Designing an antibody Fv against the UPF0125 protein E6H39_06985

A leucine on a helix of the target sits among a cluster of tyrosines from the starting antibody. The target is the UPF0125 protein E6H39_06985 from Pseudomonadota, and the binder is an Fv made of VH and VL chains. All structures here are computed, and the effect of each replacement is inferred from the modelled interface rather than measured.

Target sequence: MAVLKVEVVYALPEREESARVAVQSGATVRDVLVKSGLLHLVRGKVGIFGKVVPEDTPVADGDRVEIYRPLAVDPKEARRARAATYTSRSRRAGSARSPSRAPRRR

Starting design: VH: EVQLQQSGAELVRPGALVKLSCKASGFTLSYYQIHWVKQRPEQGLEWIGWIVPYYGFTIYDPRFRGKASITADTSSNTAYLQLSSLTSEDAAVYYCATWTLLERRSRDYWGQGTTLTVSA VL: DIQMTQSPSSLFASLGGKVTITCKASQDISEFLAWFQHKPGKGPRLLIHYASNLRPGIPSRFSGSGSGRDYSFSISNLEPEDIATYYCLQDLNTYTFGGGTKLEIK

Backbone model:
Amino acid sequence: MAVLKVEVVYALPEREESARVAVQSGATVRDVLVKSGLLHLVRGKVGIFGKVVPEDTPVADGDRVEIYRPLAVDPKEARRARAATYTSRSRRAGSARSPSRAPRRR
Amino acid sequence: EVQLQQSGAELVRPGALVKLSCKASGFTLSYYQIHWVKQRPEQGLEWIGWIVPYYGFTIYDPRFRGKASITADTSSNTAYLQLSSLTSEDAAVYYCATWTLLERRSRDYWGQGTTLTVSA
Amino acid sequence: DIQMTQSPSSLFASLGGKVTITCKASQDISEFLAWFQHKPGKGPRLLIHYASNLRPGIPSRFSGSGSGRDYSFSISNLEPEDIATYYCLQDLNTYTFGGGTKLEIK
């Protein structure tokens, strides 16, 4: 009976919430989310290594389960958020932050 | 402040049914495993099962299938343990609890316990 | 089902002394084991998780160790407040408590 080690992450612009979870072979993303203590952060889609998956997807050892923020539902708010980002942060600093850089944290 | 507040002591007859409650405050119960634990002096602690109300999932220890039914009402932020066909073996203190037991992060919250007495 | 065998079932010790309690699992639980303290009239309290990780605020005289199927819990420099019943709990696949160890101090 194999124990799978799986990381659950929820990335915020400035930081990441994460938990390392152990489950037995045959466990799903849902089982991992429940055990992680991060289920309260799920508002939309989840994924494994950047690919959206159903929650009943089996996990493998070393998987990185990702909790995605929901898409903006108001186009006016989405345009406003993009404008604020360009104005205040990424372009002025002369660097792009890598949103996919999400080191595991506890 | 995070709390689990349990209903008061119960005195019931053999063969009856009882429903114990566990009200959460300071957090939204639906996103967490809510456990029920039986404590008898000579048997120690026995894990009964859990519910995750967000999914409506319950899991029971096999010894409690047919005896225990765990439910929750998310609108009142309350979990329930129903025990059926009561016998003297069901007389115990019952705790509700929630915990996270991860490598780098742990916490636990327990209710105060509900004493169930079964008398003829 | 994972069975947990905890020993001894009770023990007496002297103030300032050291005690050791063991739990043996029916299968490899890969350090997914916690230790709880239970005092009369109160709910249990988590002391240690992941076999050896002391919960913040718990005195360092409490310790845990082990791997595979075999786990130990120790209290050094015993104090009167340590009178309690102690339980291991496996948390690899669902949950199973050990039978408990009642500690009395003379």

Numbering is sequential along each chain. The leucine is target L39, which meets VH Y31, Y54 and Y55. Nearby, VH Q33 and V52 rest on target V34, while VL reaches the target's strands at V3, K5, A22 and Q24. Each step is compared with the working design, the best so far, which is initially the starting Fv.

Step 1. With VH V52R and VH Y55T, the Fv is predicted to bind far worse. Both original residues lie against target V34, and the tyrosine also contacts target R30 and L39 and hydrogen-bonds to E55. The variant cannot be placed reliably, so its contacts are unknown. A long, charged arginine may suit this nonpolar spot poorly.

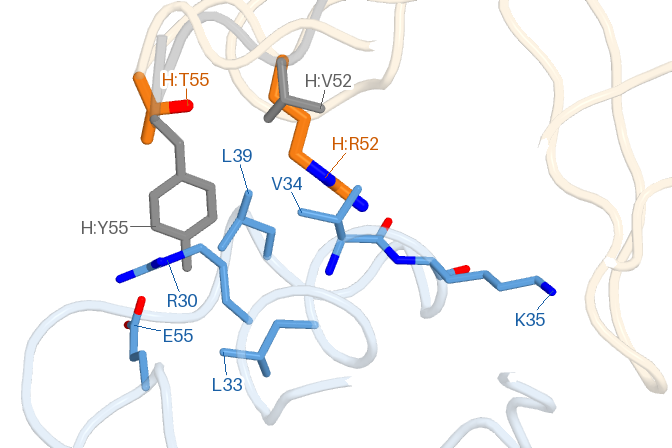
VH V52R and Y55T are overlaid on the earlier pose near target R30, V34, L39 and E55, with old side chains gray, new ones orange and target residues blue. Throughout, dashed lines are the polar contacts of just the one model drawn; the text follows the consensus of the predictions, so the two can differ.

Step 2. VH Y55V and VH F57I leave predicted binding about the same. The valine still meets target R30 and L39 but gives up V34 and E55, and the isoleucine only grazes R30, where the phenylalanine rested. Neither ring appears essential when nonpolar side chains take over. The working design is unchanged.

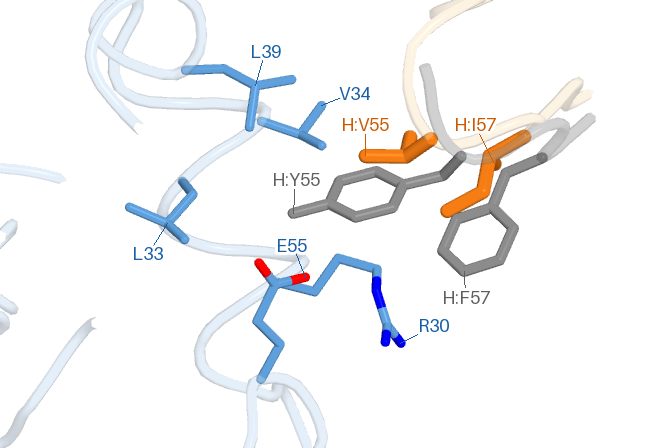
VH Y55V and F57I are shown beside target R30, V34, L39 and E55.

Step 3. Pairing VH Y31V with VL Y50F is expected to hurt. The valine retains contact with target L39 and H40, and the phenylalanine settles against target K5 and R20. However, the Fv shifts, and VH Q33, Y54 and F57 lose their hold on the helical patch. Those losses may outweigh the gains, and the pair is dropped.

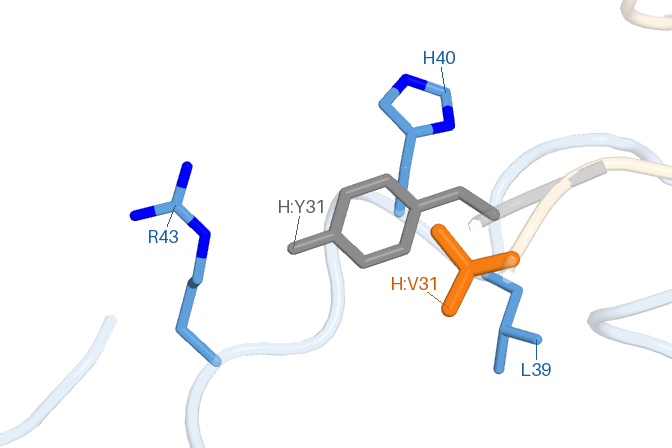
VH Y31V appears with target L39, H40 and R43.

Step 4. VH E103A with VL S30N makes little predicted difference. Alanine cannot keep the salt bridge to target R20, while the asparagine picks up target K5. In the shifted pose, new contacts such as VH T100 with target G37 may offset the losses. The salt bridge seems dispensable here, but neither replacement is kept.

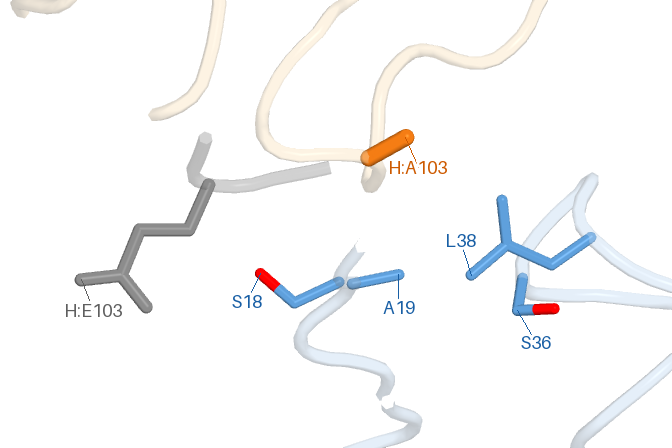
VH E103A is shown near target S18, A19, S36 and L38, with the old binder overlaid on the new pose.

Step 5. The variant carrying VH Y32L and VL S30I is predicted to bind worse. The leucine engages target H40 more fully than the tyrosine did, and the isoleucine merely brushes target K5. As the pose moves, VH Q33 and Y55 leave target V34, and VH Y54 leaves L39. A local gain apparently costs packing elsewhere, and the working design stands.

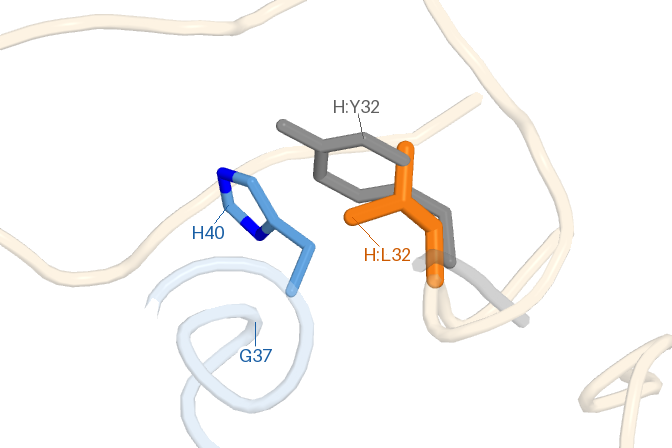
VH Y32L is drawn next to target G37 and H40.

Step 6. VH Y31N and VH F57L together are expected to hurt, and are set aside. The asparagine still lies against target L39 and H40, but the leucine lacks the phenylalanine's contact with target R30, and VH Y54 slips off L39. A small polar side chain may cover the target leucine less well than a ring.

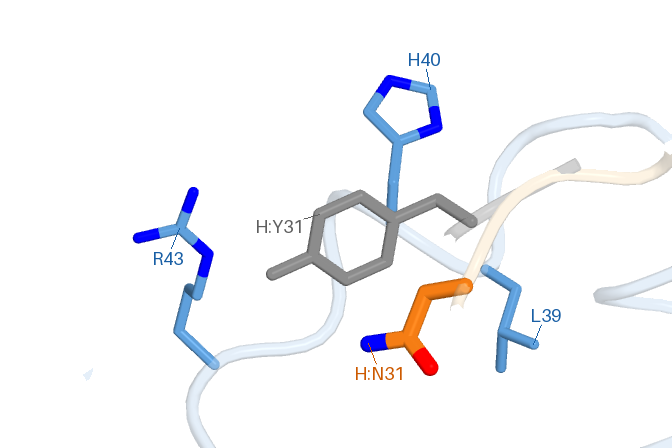
VH Y31N is shown with target L39, H40 and R43.

Step 7. Predicted binding holds roughly steady with VH R104S and VL F32D. The aspartate keeps target A22 and trades packing against K5 for a salt bridge to K35. The serine skims target E17, where the arginine had no stable partner. The new charge pair may balance packing lost at target L39 and S36 as the pose shifts. Neither replacement is adopted.

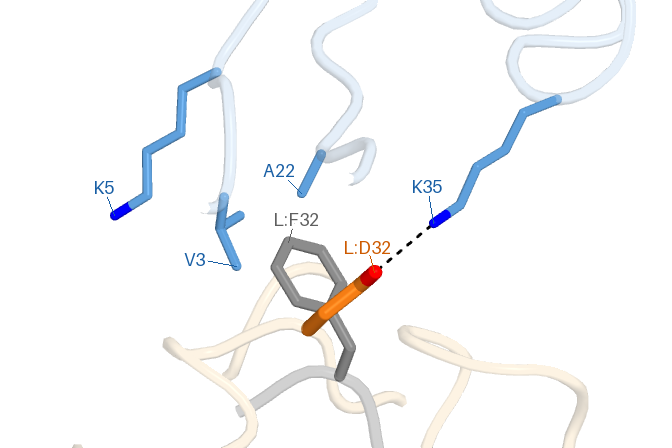
VL F32D appears among target V3, K5, A22 and K35.

Step 8. After VH L102F and VL Y50T, the Fv is predicted to bind worse. The phenylalanine meets target A19 in place of S36, and the short threonine loses the tyrosine's faint contact with target K5. Either added bulk in CDR-H3 or lost reach in CDR-L2 could be responsible, and both replacements are discarded.

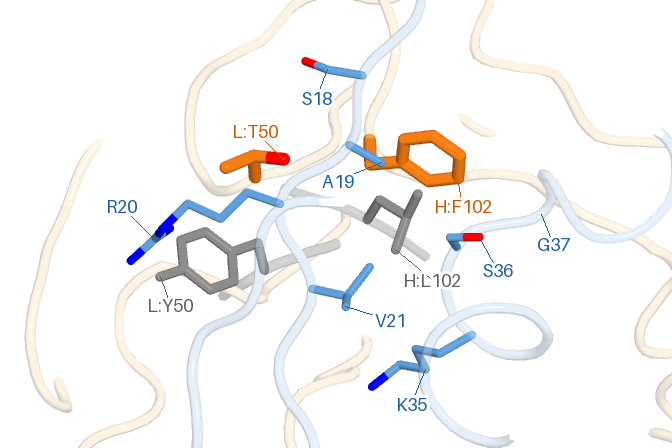
VH L102F and VL Y50T are shown with target A19, R20, V21 and S36.

Step 9. VH Y54K plus VH L102K is expected to hurt badly. VH K54 hardly reaches target L39, which the tyrosine covered. VH K102 forms a salt bridge with target E17 and leans on L38, but the Fv now adopts a different pose. A new salt bridge seems poor compensation for the original fit, and the working design stays.

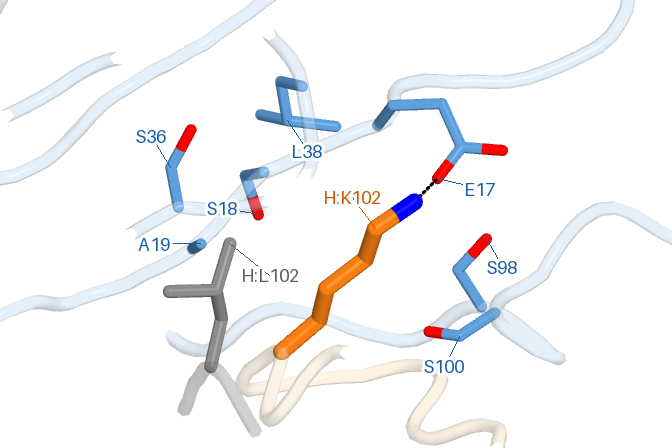
VH L102K is drawn near target E17, S36 and L38, with the old binder superposed on the new pose.

Step 10. Combining VH Y55Q with VL F32I gives a variant predicted to bind far worse. The glutamine retains only target R30, letting go of V34, L39 and E55, while the isoleucine sits on target V3 and A22. Lost nonpolar cover on the helical patch is a plausible cause, although the pose also shifts and neither replacement is isolated. Both are dropped.

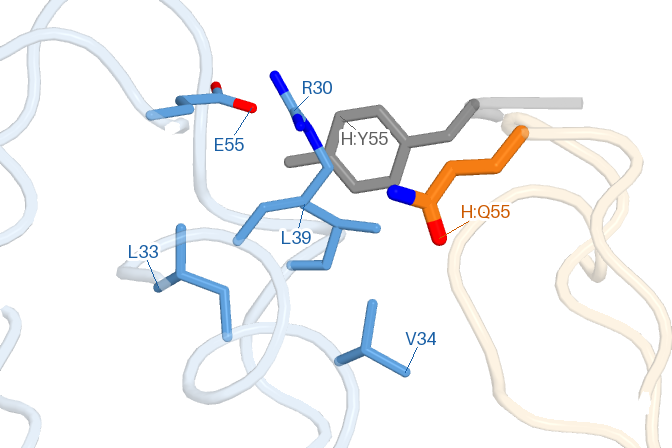
VH Y55Q appears beside target R30, V34, L39 and E55.

Step 11. VH Y31E and VH V52F are expected to hurt severely. The original residues cover target L39, H40 and V34, whereas the variant has no dependable pose and is not kept. Charge beside the target leucine, or crowding at V34, could be the cause. Crowding would also fit step 1, which likewise enlarges VH V52.

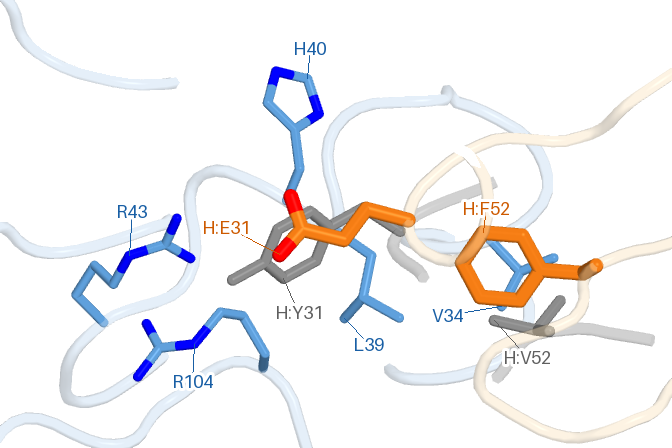
VH Y31E and V52F are shown with target V34, L39 and H40.

Step 12. With VH Y55F and VL L92V, binding is predicted to be about the same. The phenylalanine keeps target R30 and L39 but loses V34 and, lacking a hydroxyl, the hydrogen bond to E55. The valine stays on target V3 and makes a backbone hydrogen bond to Q24. As in step 2, the bond to E55 looks optional. The working design is retained.

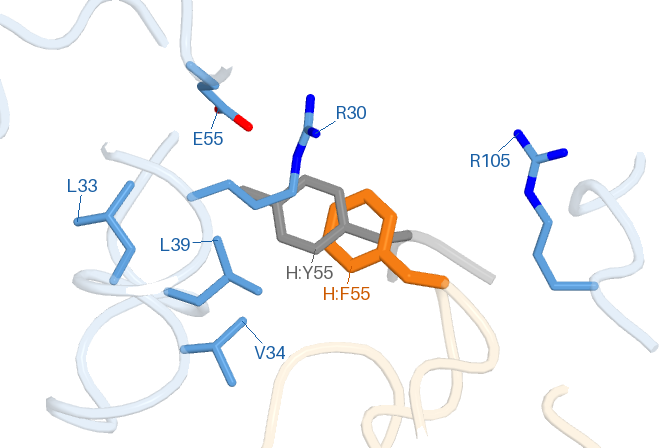
VH Y55F is drawn with target R30, V34, L39 and E55.

Step 13. An Fv bearing VH Y31N and VH Y55F is predicted to bind far worse. The asparagine remains on target L39 and H40, but the phenylalanine now meets only target R30, and VH Y54 also leaves L39. Comparison with step 12 suggests that a replacement tolerated in one setting can be costly when a neighbour on the same patch changes too. The pair is not carried forward.

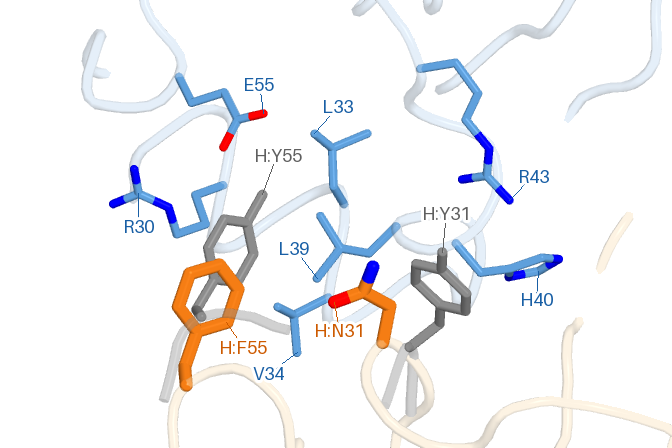
VH Y31N and Y55F appear near target R30, L39, H40 and E55.

Step 14. VH W50L with VH T100V is expected to help. Neither original residue has a stable target contact, but the valine now rests on target G37. Exchanging a hydroxyl for a methyl plausibly suits the surface left open by glycine. The leucine makes no steady contact, though it could contribute indirectly, and VH F57 leaves target R30. Both replacements enter the working design.

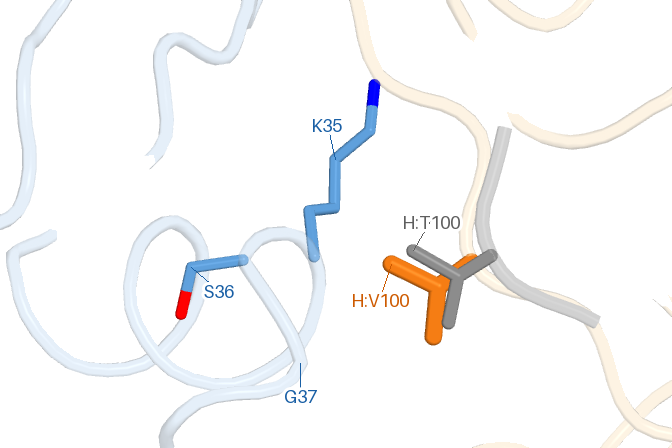
VH T100V is shown beside target K35, S36 and G37.

Step 15. Adding VH L102I and VL F32L yields an Fv predicted to bind better. The isoleucine keeps target A19 and releases S36, while the leucine keeps target A22 and releases V3. Meanwhile, VH E103 gains packing and a backbone-to-backbone hydrogen bond with target R20. The new shapes may let CDR-H3 settle against the strand. Both replacements are carried forward.

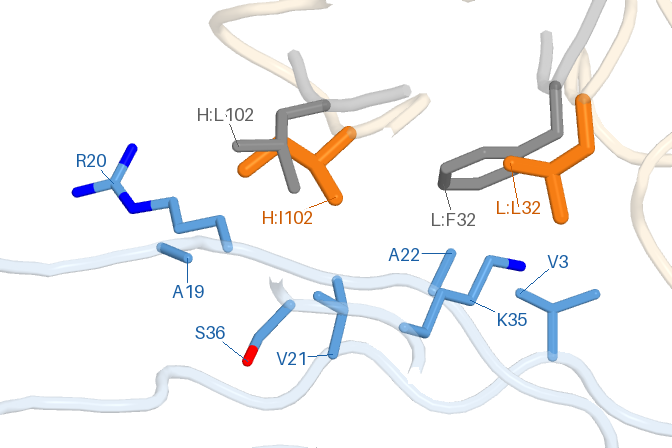
VH L102I and VL F32L are drawn with target V3, A19, R20, A22 and S36.

Step 16. VH F27Q and VH Y55G are expected to hurt. Glycine gives up all of the tyrosine's contacts, at target R30, V34, L39 and E55, and VH Y31 and V52 also lose L39 and V34, respectively. VH position 27 has no steady target contact in either form, though it may support its loop. The missing tyrosine is the more direct explanation, and the working design is unchanged.

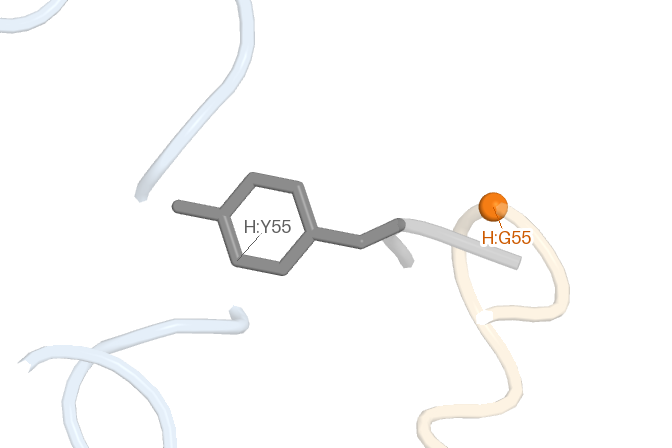
VH Y55G is shown with the old binder overlaid on the new pose and no target residue near enough to draw.

The best design overall carries VH W50L, T100V and L102I with VL F32L. It is predicted to bind far better than the start, through a confidently modelled interface.

Final design: VH: EVQLQQSGAELVRPGALVKLSCKASGFTLSYYQIHWVKQRPEQGLEWIGLIVPYYGFTIYDPRFRGKASITADTSSNTAYLQLSSLTSEDAAVYYCATWVLIERRSRDYWGQGTTLTVSA VL: DIQMTQSPSSLFASLGGKVTITCKASQDISELLAWFQHKPGKGPRLLIHYASNLRPGIPSRFSGSGSGRDYSFSISNLEPEDIATYYCLQDLNTYTFGGGTKLEIK

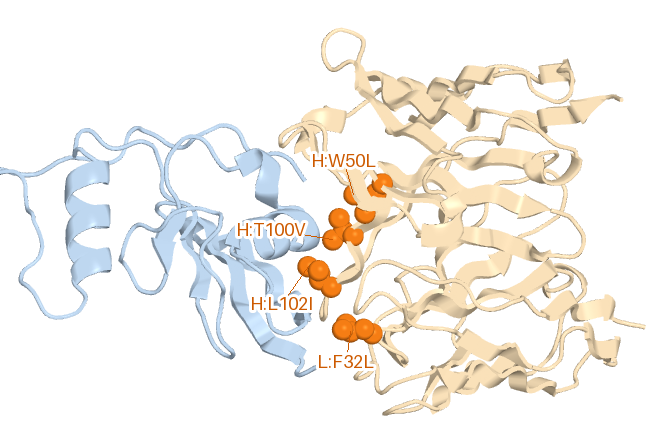
The whole final complex is shown with the target pale blue, the binder pale orange and side chains that differ from the start as orange spheres.

On the target's helical patch, the predictions favor nonpolar cover: VH Y31, Y54 and Y55 around target L39, a compact VH V52 on V34, and VH V100 on G37. VH position 55 accepts valine or phenylalanine in variants where it still reaches L39. Along the strands, they favor medium aliphatic side chains, with VH I102 on target A19 and VL L32 on A22. Hydrogen bonds border this packing, joining VH Y32 to target H40, the VH E103 backbone to R20, VH R104 and R105 to S18, and VL Y50, D91 and N93 to K5, K35 and Q24, respectively.

Because the replacements come in pairs, lessons about single positions remain inferences. With that caution, the predictions argue against replacing VH Y31, enlarging VH V52, putting glycine, threonine or glutamine at VH position 55, or gaining a salt bridge at the expense of the overall pose.